# Reshaping a minibinder against a cupin from Armatimonadota

The starting design is a 93-residue minibinder that lays two helices against the loops of its target, a cupin from Armatimonadota (possibly one domain of the protein). All structures and binding outcomes here are computed, not measured.

Target sequence: MDAKAYCWTDVEEDSPIALLTRRKIQGEQILLANVRLTEGCHVALHQHVSEQMAILVTGHVRWTIGADGDPAQYQLEMRGGEVLHLPSLIWHGVDALADTHFIDVLSPPGAMGVDSQKS

Starting design: NNFQAEYDRASEEWDKLAKRLRAAMRRSAAGSEEGAREADALIKELLEIEAEKEILALLMRLQEEMGGSGASPEAAEAELSESEREHLRRRRQ

In silico complex, binder last:
Amino acid sequence: MDAKAYCWTDVEEDSPIALLTRRKIQGEQILLANVRLTEGCHVALHQHVSEQMAILVTGHVRWTIGADGDPAQYQLEMRGGEVLHLPSLIWHGVDALADTHFIDVLSPPGAMGVDSQKS
Amino acid sequence: NNFQAEYDRASEEWDKLAKRLRAAMRRSAAGSEEGAREADALIKELLEIEAEKEILALLMRLQEEMGGSGASPEAAEAELSESEREHLRRRRQ
């Protein structure tokens, strides 16, 4: 395996749910996702086995952490410059309060939870 | 006969294995080598199921675009990439 350089504009963009676009670069042990949410985007609660760092580059979101019906469920708001660590299997969802740009890091590469959301 | 039923079965399996993974991770954190090996194996299996579920969700969206639940499963599956088709085939074995 050799080093490979990427340019984000050459990476395929998709939109797994309304108001969310994404470009992914997958390594052997790390998945990197360049994600943009338009204000009002709702990512429903989900969980996945991969550990995640959600790096909020610009924008404003409200996270919901914990399963519905769990008395320990809570919300927190984040703005540009902040990073959220999401341990393996933690329930999480997010609402974009403004146009938002994330860089997400997942290890190992795996589901991001937005491809299984029902319309 | 339908992708939703396959998705639901995969979700039930995922839930069972995720509970085992949490237990294995606790044993691993307490120093168990057996716990660490079990956690590694469960992570791999859970990732396989997660990928299966994403493919099934894609198939359900494709059926909807082709005229709702009346579109044939075969038509939707024909739209999958070779990698996606191979993954689903392996999971169905």

On the binder's first helix, Y7 touches target S116, W14 lies against target Q47, H48 and L89, and A18, L21 and R22 gather around that same leucine. On the second helix, I43, L46 and L47 surround target V49, with L47 also reaching P108. Binder E50 contacts target H48, V49 and A111 and hydrogen-bonds to the V49 backbone. Farther along, binder E54 sits by target A111 and the like-charged D115, binder A57 meets S116, and binder R61 hydrogen-bonds to the D115 backbone.

Each mutant carries swaps in the binder and is compared with the incumbent, the best design up to that point.

## 1. L21I/E50I

Problem: What is the call on L21I/E50I: keep, cut or indifferent?

Solution: Cut; predicted binding worsens sharply. The mutant has no reliable placement on the target. Isoleucine at 50 cannot make glutamate's hydrogen bond to the target's V49 backbone, a plausible cause, though the swap beside target L89 may contribute.

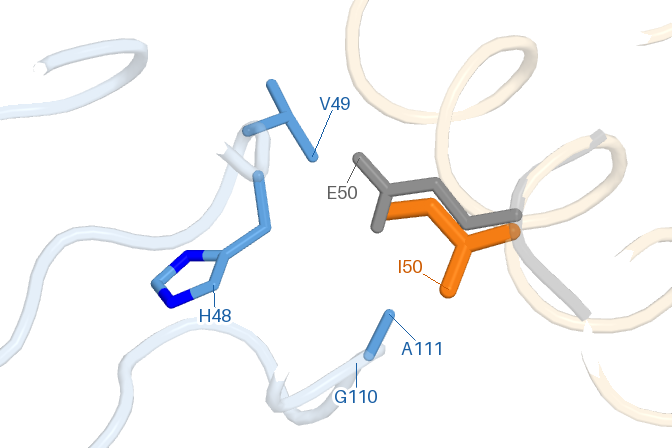
E50I is laid onto the earlier design's pose near target H48, V49 and A111, with the old side chain gray, the new one orange and target residues blue. The close-ups each come from a single predicted structure, whose polar contacts are dashed; the discussion ignores those that don't recur across predictions.

## 2. L47I/E50D

Problem: If L47I/E50D were the only difference from the incumbent, would predicted binding remain the same?

Solution: No, it would fall steeply. I47 still meets target V49 and P108, but D50 only grazes V49. Aspartate keeps the charge yet seems too short for the backbone hydrogen bond. Binder W14, A18 and E54 also shed contacts, while R22 gains a bond to target Q47.

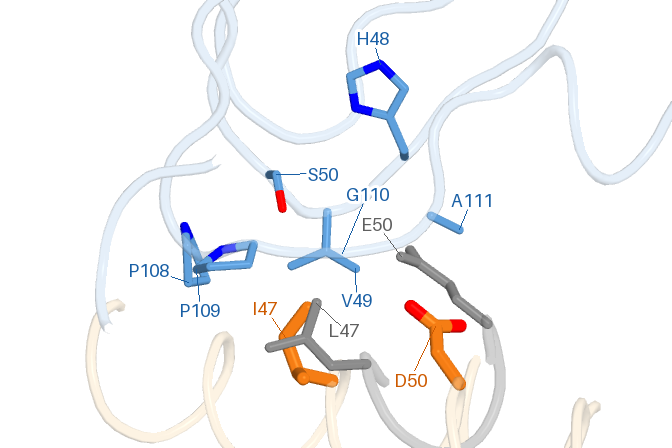
L47I and E50D are shown with target H48, V49, P108 and A111.

## 3. L47F/E54Q

Problem: Is L47F/E54Q a predicted improvement over the incumbent?

Solution: No, it is a large step backward, with no dependable bound arrangement. Phenylalanine may be too bulky where leucine fits against target V49 and P108, but the amide replacing the acid near target D115 cannot be ruled out.

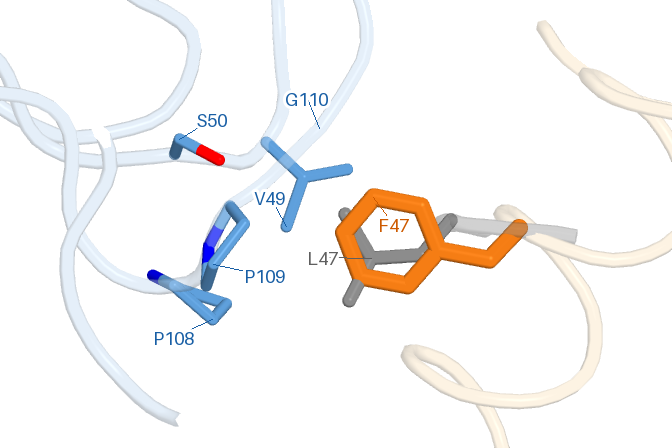
L47F is shown beside target V49, S50 and P108.

## 4. L47I/E54L

Problem: Is L47I/E54L predicted to bind worse than the incumbent?

Solution: Yes, worse. Both new side chains keep their predecessors' partners, and L54 removes the like charge near target D115. However, binder R61 loses its hydrogen bond to the D115 backbone, which may outweigh any electrostatic relief.

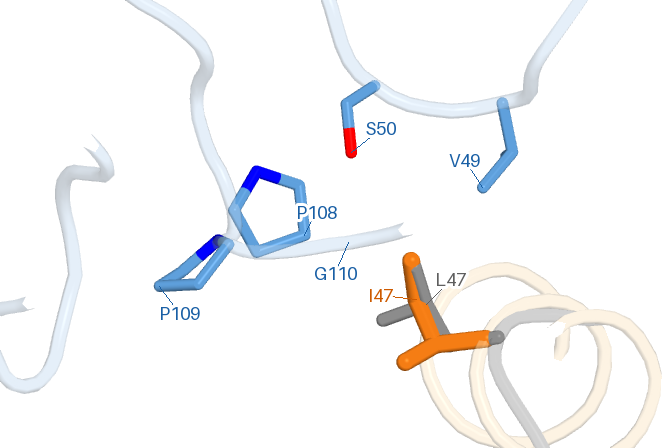
L47I is shown next to target V49 and P108.

## 5. Y7F/A57E

Problem: If Y7F/A57E were made, would predicted binding suffer?

Solution: Yes, it would. Lacking the hydroxyl, F7 loses steady contact with target S116. E57 hydrogen-bonds to the S116 backbone and reaches target K118, but binder R61 again lets go of D115. The new bond apparently does not repay these losses.

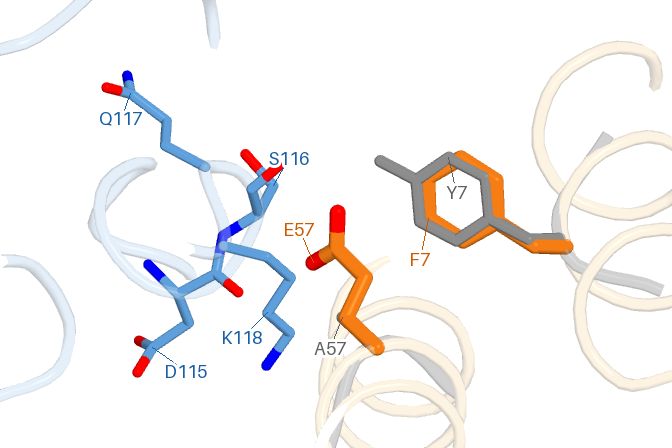
A57E and Y7F are shown with target D115, S116 and K118.

## 6. E50L/E54Q

Problem: Does E50L/E54Q raise predicted binding?

Solution: It doesn't; it lowers it greatly, and the model cannot settle on a complex. Leucine offers nonpolar surface to target V49 but nothing to accept a hydrogen bond from its backbone. That loss is a likely cause, though Q54 changes alongside it.

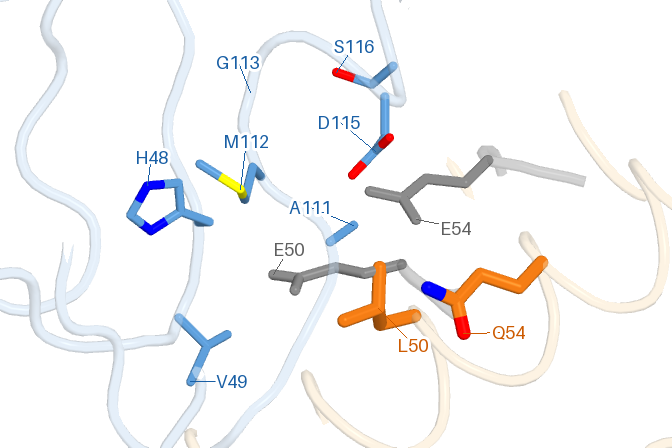
E50L and E54Q are shown among target H48, V49, A111 and D115.

## 7. Y7R/I43M

Problem: Should Y7R/I43M be kept, cut or treated with indifference?

Solution: Cut; predicted binding worsens. R7 hydrogen-bonds to target S116, and M43 extends past target V49 to P108. These added contacts do not explain the decline, although both new side chains are flexible and may be costly to hold in place.

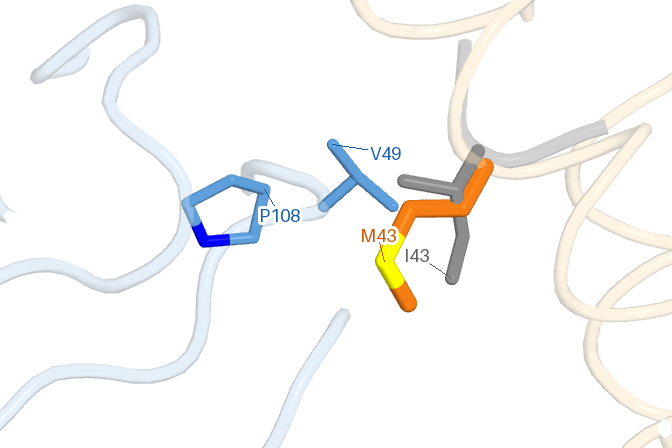
I43M is shown against target V49 and P108.

## 8. E33P/E54Q

Problem: With E33P/E54Q as the only change, would predicted binding stay the same?

Solution: No, it would decrease. Position 33 makes no lasting target contact either way, though proline could disturb the second helix. Q54 turns a like-charge pairing into a hydrogen bond with target D115, yet binder R61 loses its own bond there, as it does in the mutant carrying L54.

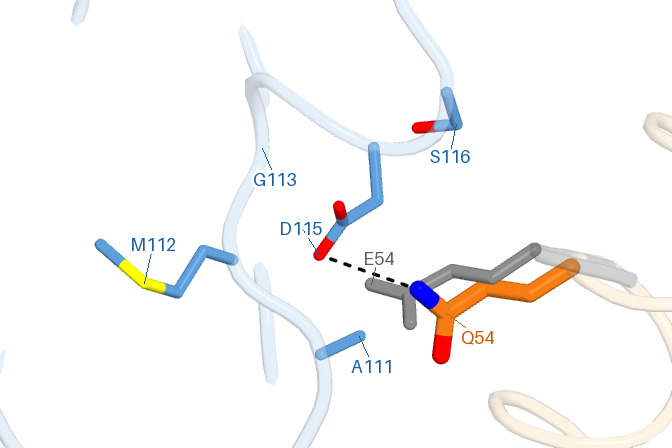
E54Q is shown near target A111, D115 and S116.

## 9. R22K/L47F

Problem: Does R22K/L47F improve on the incumbent in the prediction?

Solution: No, it falls far behind and finds no trustworthy position on the target. R22K keeps a positive charge at the position next to target L89, so suspicion leans toward F47, now seen with a different partner swap and again plausibly crowding target V49 and P108.

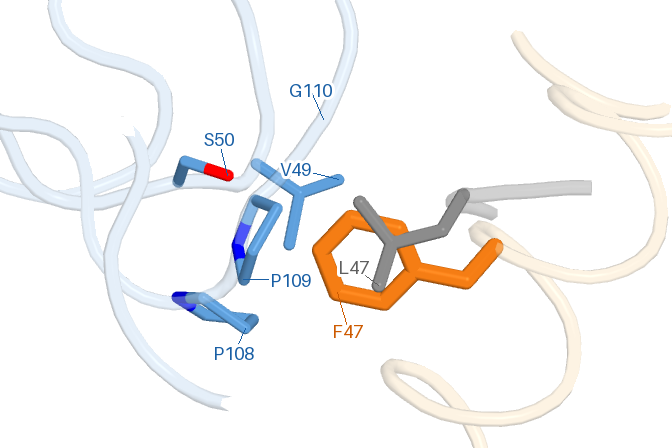
L47F is shown with target V49, P108 and P109.

## 10. W14Y/E50L

Problem: Is W14Y/E50L a worse predicted binder than the incumbent?

Solution: Yes, far worse, and its docking is uncertain. Tyrosine shrinks the ring that lies on target Q47, H48 and L89. The stronger suspect is L50, which once more removes the hydrogen-bond acceptor facing target V49.

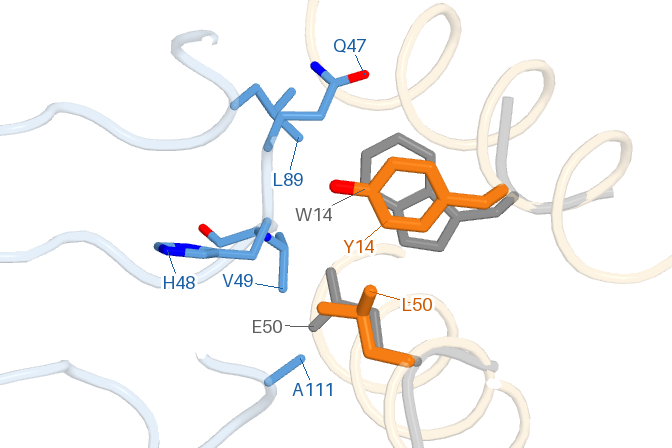
W14Y and E50L are laid onto the earlier design's pose beside target Q47, H48, V49 and L89.

## 11. A18L/E54Y

Problem: Would A18L/E54Y hurt predicted binding?

Solution: Yes, severely, leaving no convincing complex. Both swaps add bulk, one against target L89 and the other by target A111 and D115. Either could push the helices away from the loops.

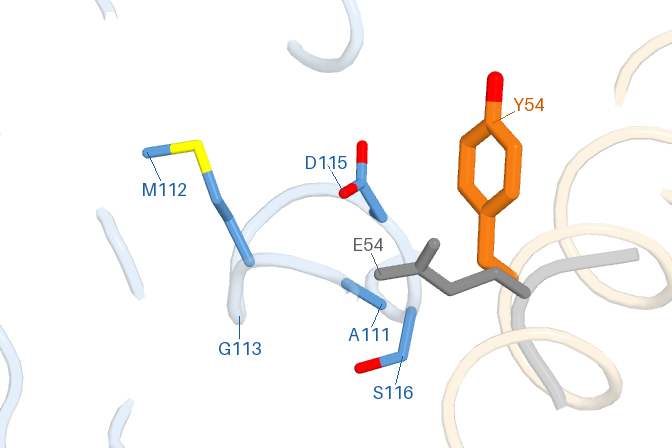
E54Y is shown by target A111, G113 and D115.

## 12. Q4W/I43W

Problem: Is Q4W/I43W expected to raise binding?

Solution: It isn't; predicted binding drops a long way, and the mutant cannot be placed with confidence. Binder Q4 has no persistent target contact, whereas I43 rests on target V49. A rigid indole at 43 is therefore the likelier obstacle.

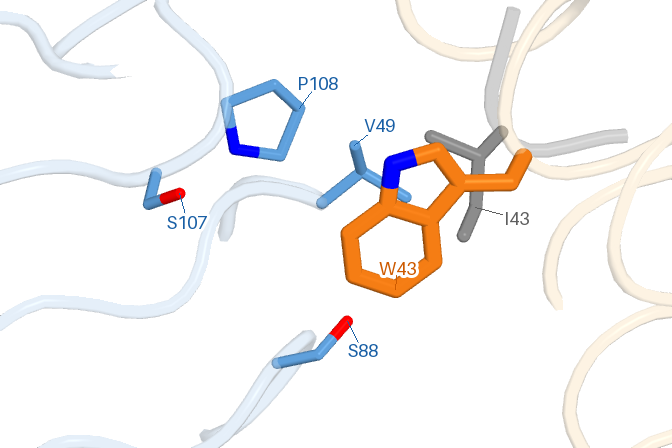
I43W is shown with target V49, S88 and P108.

## 13. W14H/E54D

Problem: Keep, cut or indifferent: where does W14H/E54D land?

Solution: Keep; predicted binding improves, and this mutant becomes the incumbent. H14 touches only target Q47, and binder L21 and R22 slip off target L89. D54 leaves target A111, stays near the like-charged D115 and hydrogen-bonds to S116, while binder R61 keeps its bond. Smaller side chains may let the helices seat better, but neither swap can be credited alone.

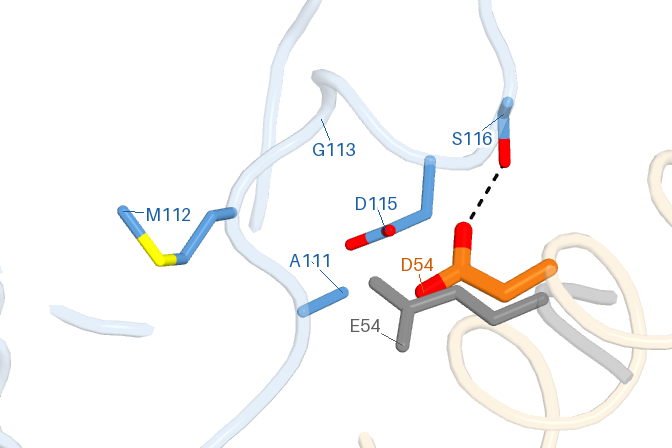
E54D is shown beside target A111, D115 and S116.

## 14. Y7R/E50M

Problem: If only Y7R/E50M separated a mutant from the new incumbent, would predicted binding be unchanged?

Solution: No, it would decrease drastically, with no well-defined binding mode. Y7 only brushes target S116 in the incumbent, so the loss of E50 probably matters more. Methionine has comparable reach but lacks the carboxylate that bonds to the target's V49 backbone.

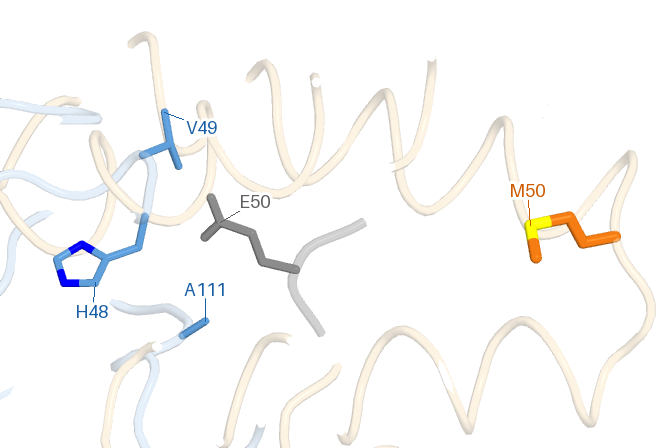
E50M is laid onto the earlier design's pose with target H48, V49 and A111.

## 15. L47F/K53T

Problem: Is L47F/K53T an improvement in predicted binding?

Solution: No, it is a major step backward. F47 does contact target V49 and P108, and T53, like the lysine, just skims target S116. Binder Y7 and R22 even gain hydrogen bonds to the target backbone at S116 and L89. The contacts do not account for the drop, but every F47 mutant so far suggests a poor fit for the ring.

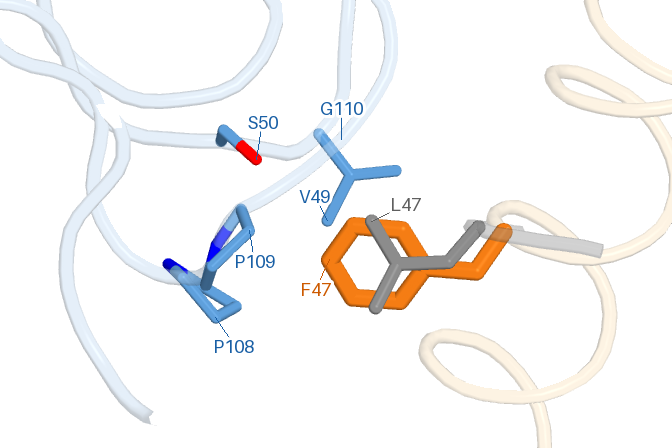
L47F is shown against target V49, P108 and G110.

## 16. I43V/L46V

Problem: Is I43V/L46V expected to bind worse than the incumbent?

Solution: Yes, worse. Both valines still touch target V49, and binder L21 and R22 return to target L89, with R22 bonding to its backbone. Shorter side chains probably cover V49 less fully, and valine is also a poorer helix former.

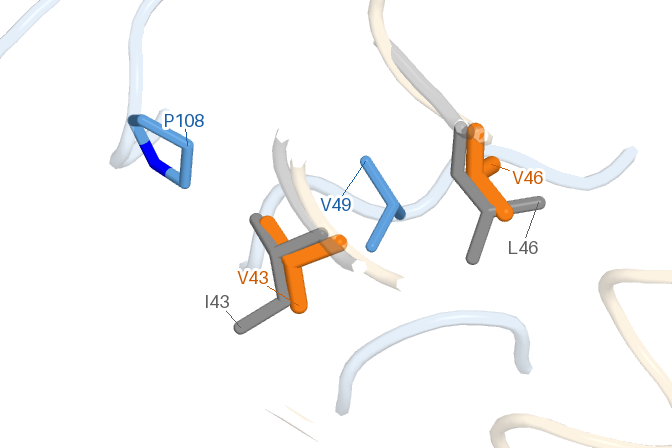
I43V and L46V are shown with target V49 and P108.

## 17. A18S/I43R

Problem: If A18S/I43R were made, would binding be predicted to suffer?

Solution: No, it would hold about steady, and the incumbent stays. S18 remains small enough to sit on target L89, while R43 contacts target V49, presumably through its aliphatic stem. Binder Y7 and L21 regain their packing on target S116 and L89 without a clear net benefit.

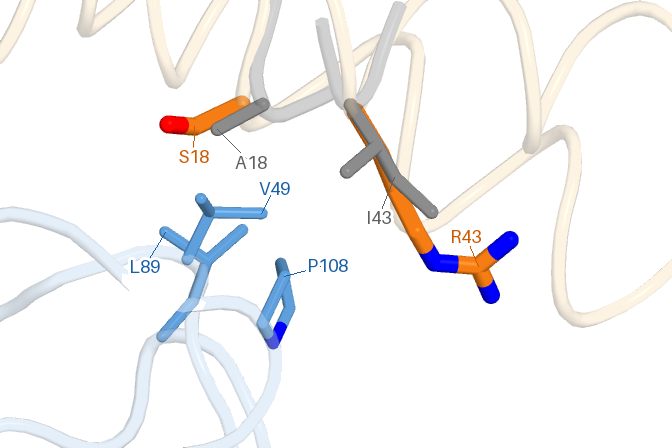
I43R and A18S are shown near target V49, L89 and P108.

## 18. M25R/L59A

Problem: Does M25R/L59A raise predicted binding?

Solution: It does, and both swaps are carried forward. Where M25 has no steady contact, R25 reaches target S88 with a hydrogen bond, and binder Y7 settles against target S116. Position 59 makes no lasting contact before or after. The new bond is a natural explanation, though an indirect effect of A59 remains possible.

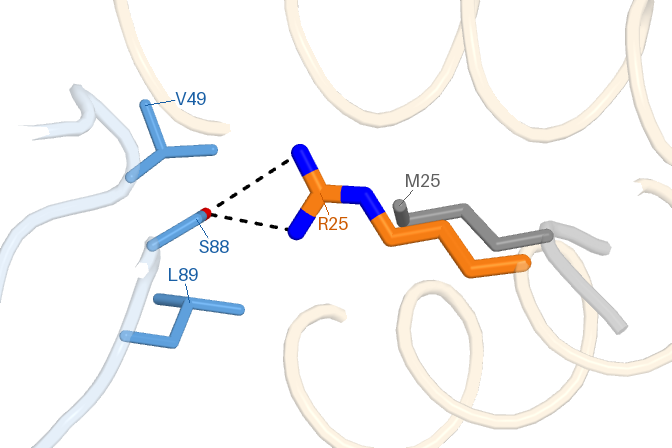
M25R is shown with target V49, S88 and L89.

## What this target wants

The best design overall carries W14H/M25R/E54D/L59A. Its predicted binding is far better than the starting design's, and its modelled interface is confident.

Final design: NNFQAEYDRASEEHDKLAKRLRAARRRSAAGSEEGAREADALIKELLEIEAEKDILALAMRLQEEMGGSGASPEAAEAELSESEREHLRRRRQ

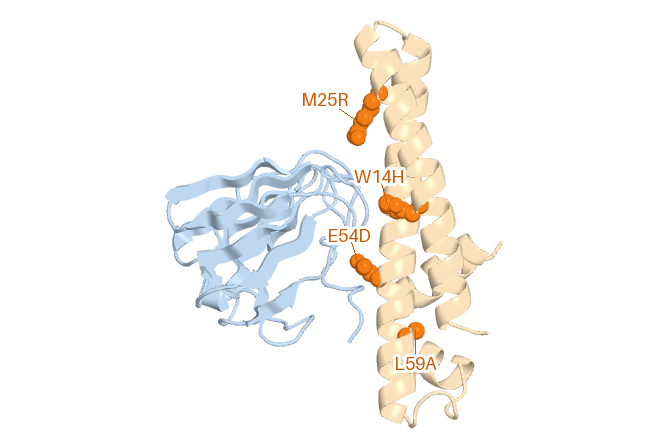
The whole final complex is shown with the target pale blue, the binder pale orange and the side chains that differ from the start as orange spheres.

The predictions favor a snug nonpolar surround for target V49, with a hydrogen bond to its backbone. Binder E50 supplies that bond, and every mutant replacing it, whether with a shorter acid or a nonpolar residue, scores far worse in the modelling. Leucine is favored at 47 and retained at 46. Position 43 keeps isoleucine, with arginine tolerated in one pairing.

Around target Q47, S88 and L89, the predictions favor a compact histidine at binder position 14, a small residue at 18, leucine at 21 and a long hydrogen-bond donor at 25.

At target D115 and S116, they favor binder Y7, A57, a short acid at 54 and R61 bonded to the D115 backbone. In the final model Y7 bonds to the S116 backbone, while D54 rests by D115 and no longer shows its bond to S116. No mutant that removes the charge at 54 improves predicted binding.

The predictions argue against aromatic bulk at 43, 47 or 54, against trimming 43 and 46 together, and against gaining contacts at the expense of the E50 or R61 bonds. Because all swaps come in pairs, these preferences are inferences, firmest for E50 and L47, where the pattern recurs with different partners.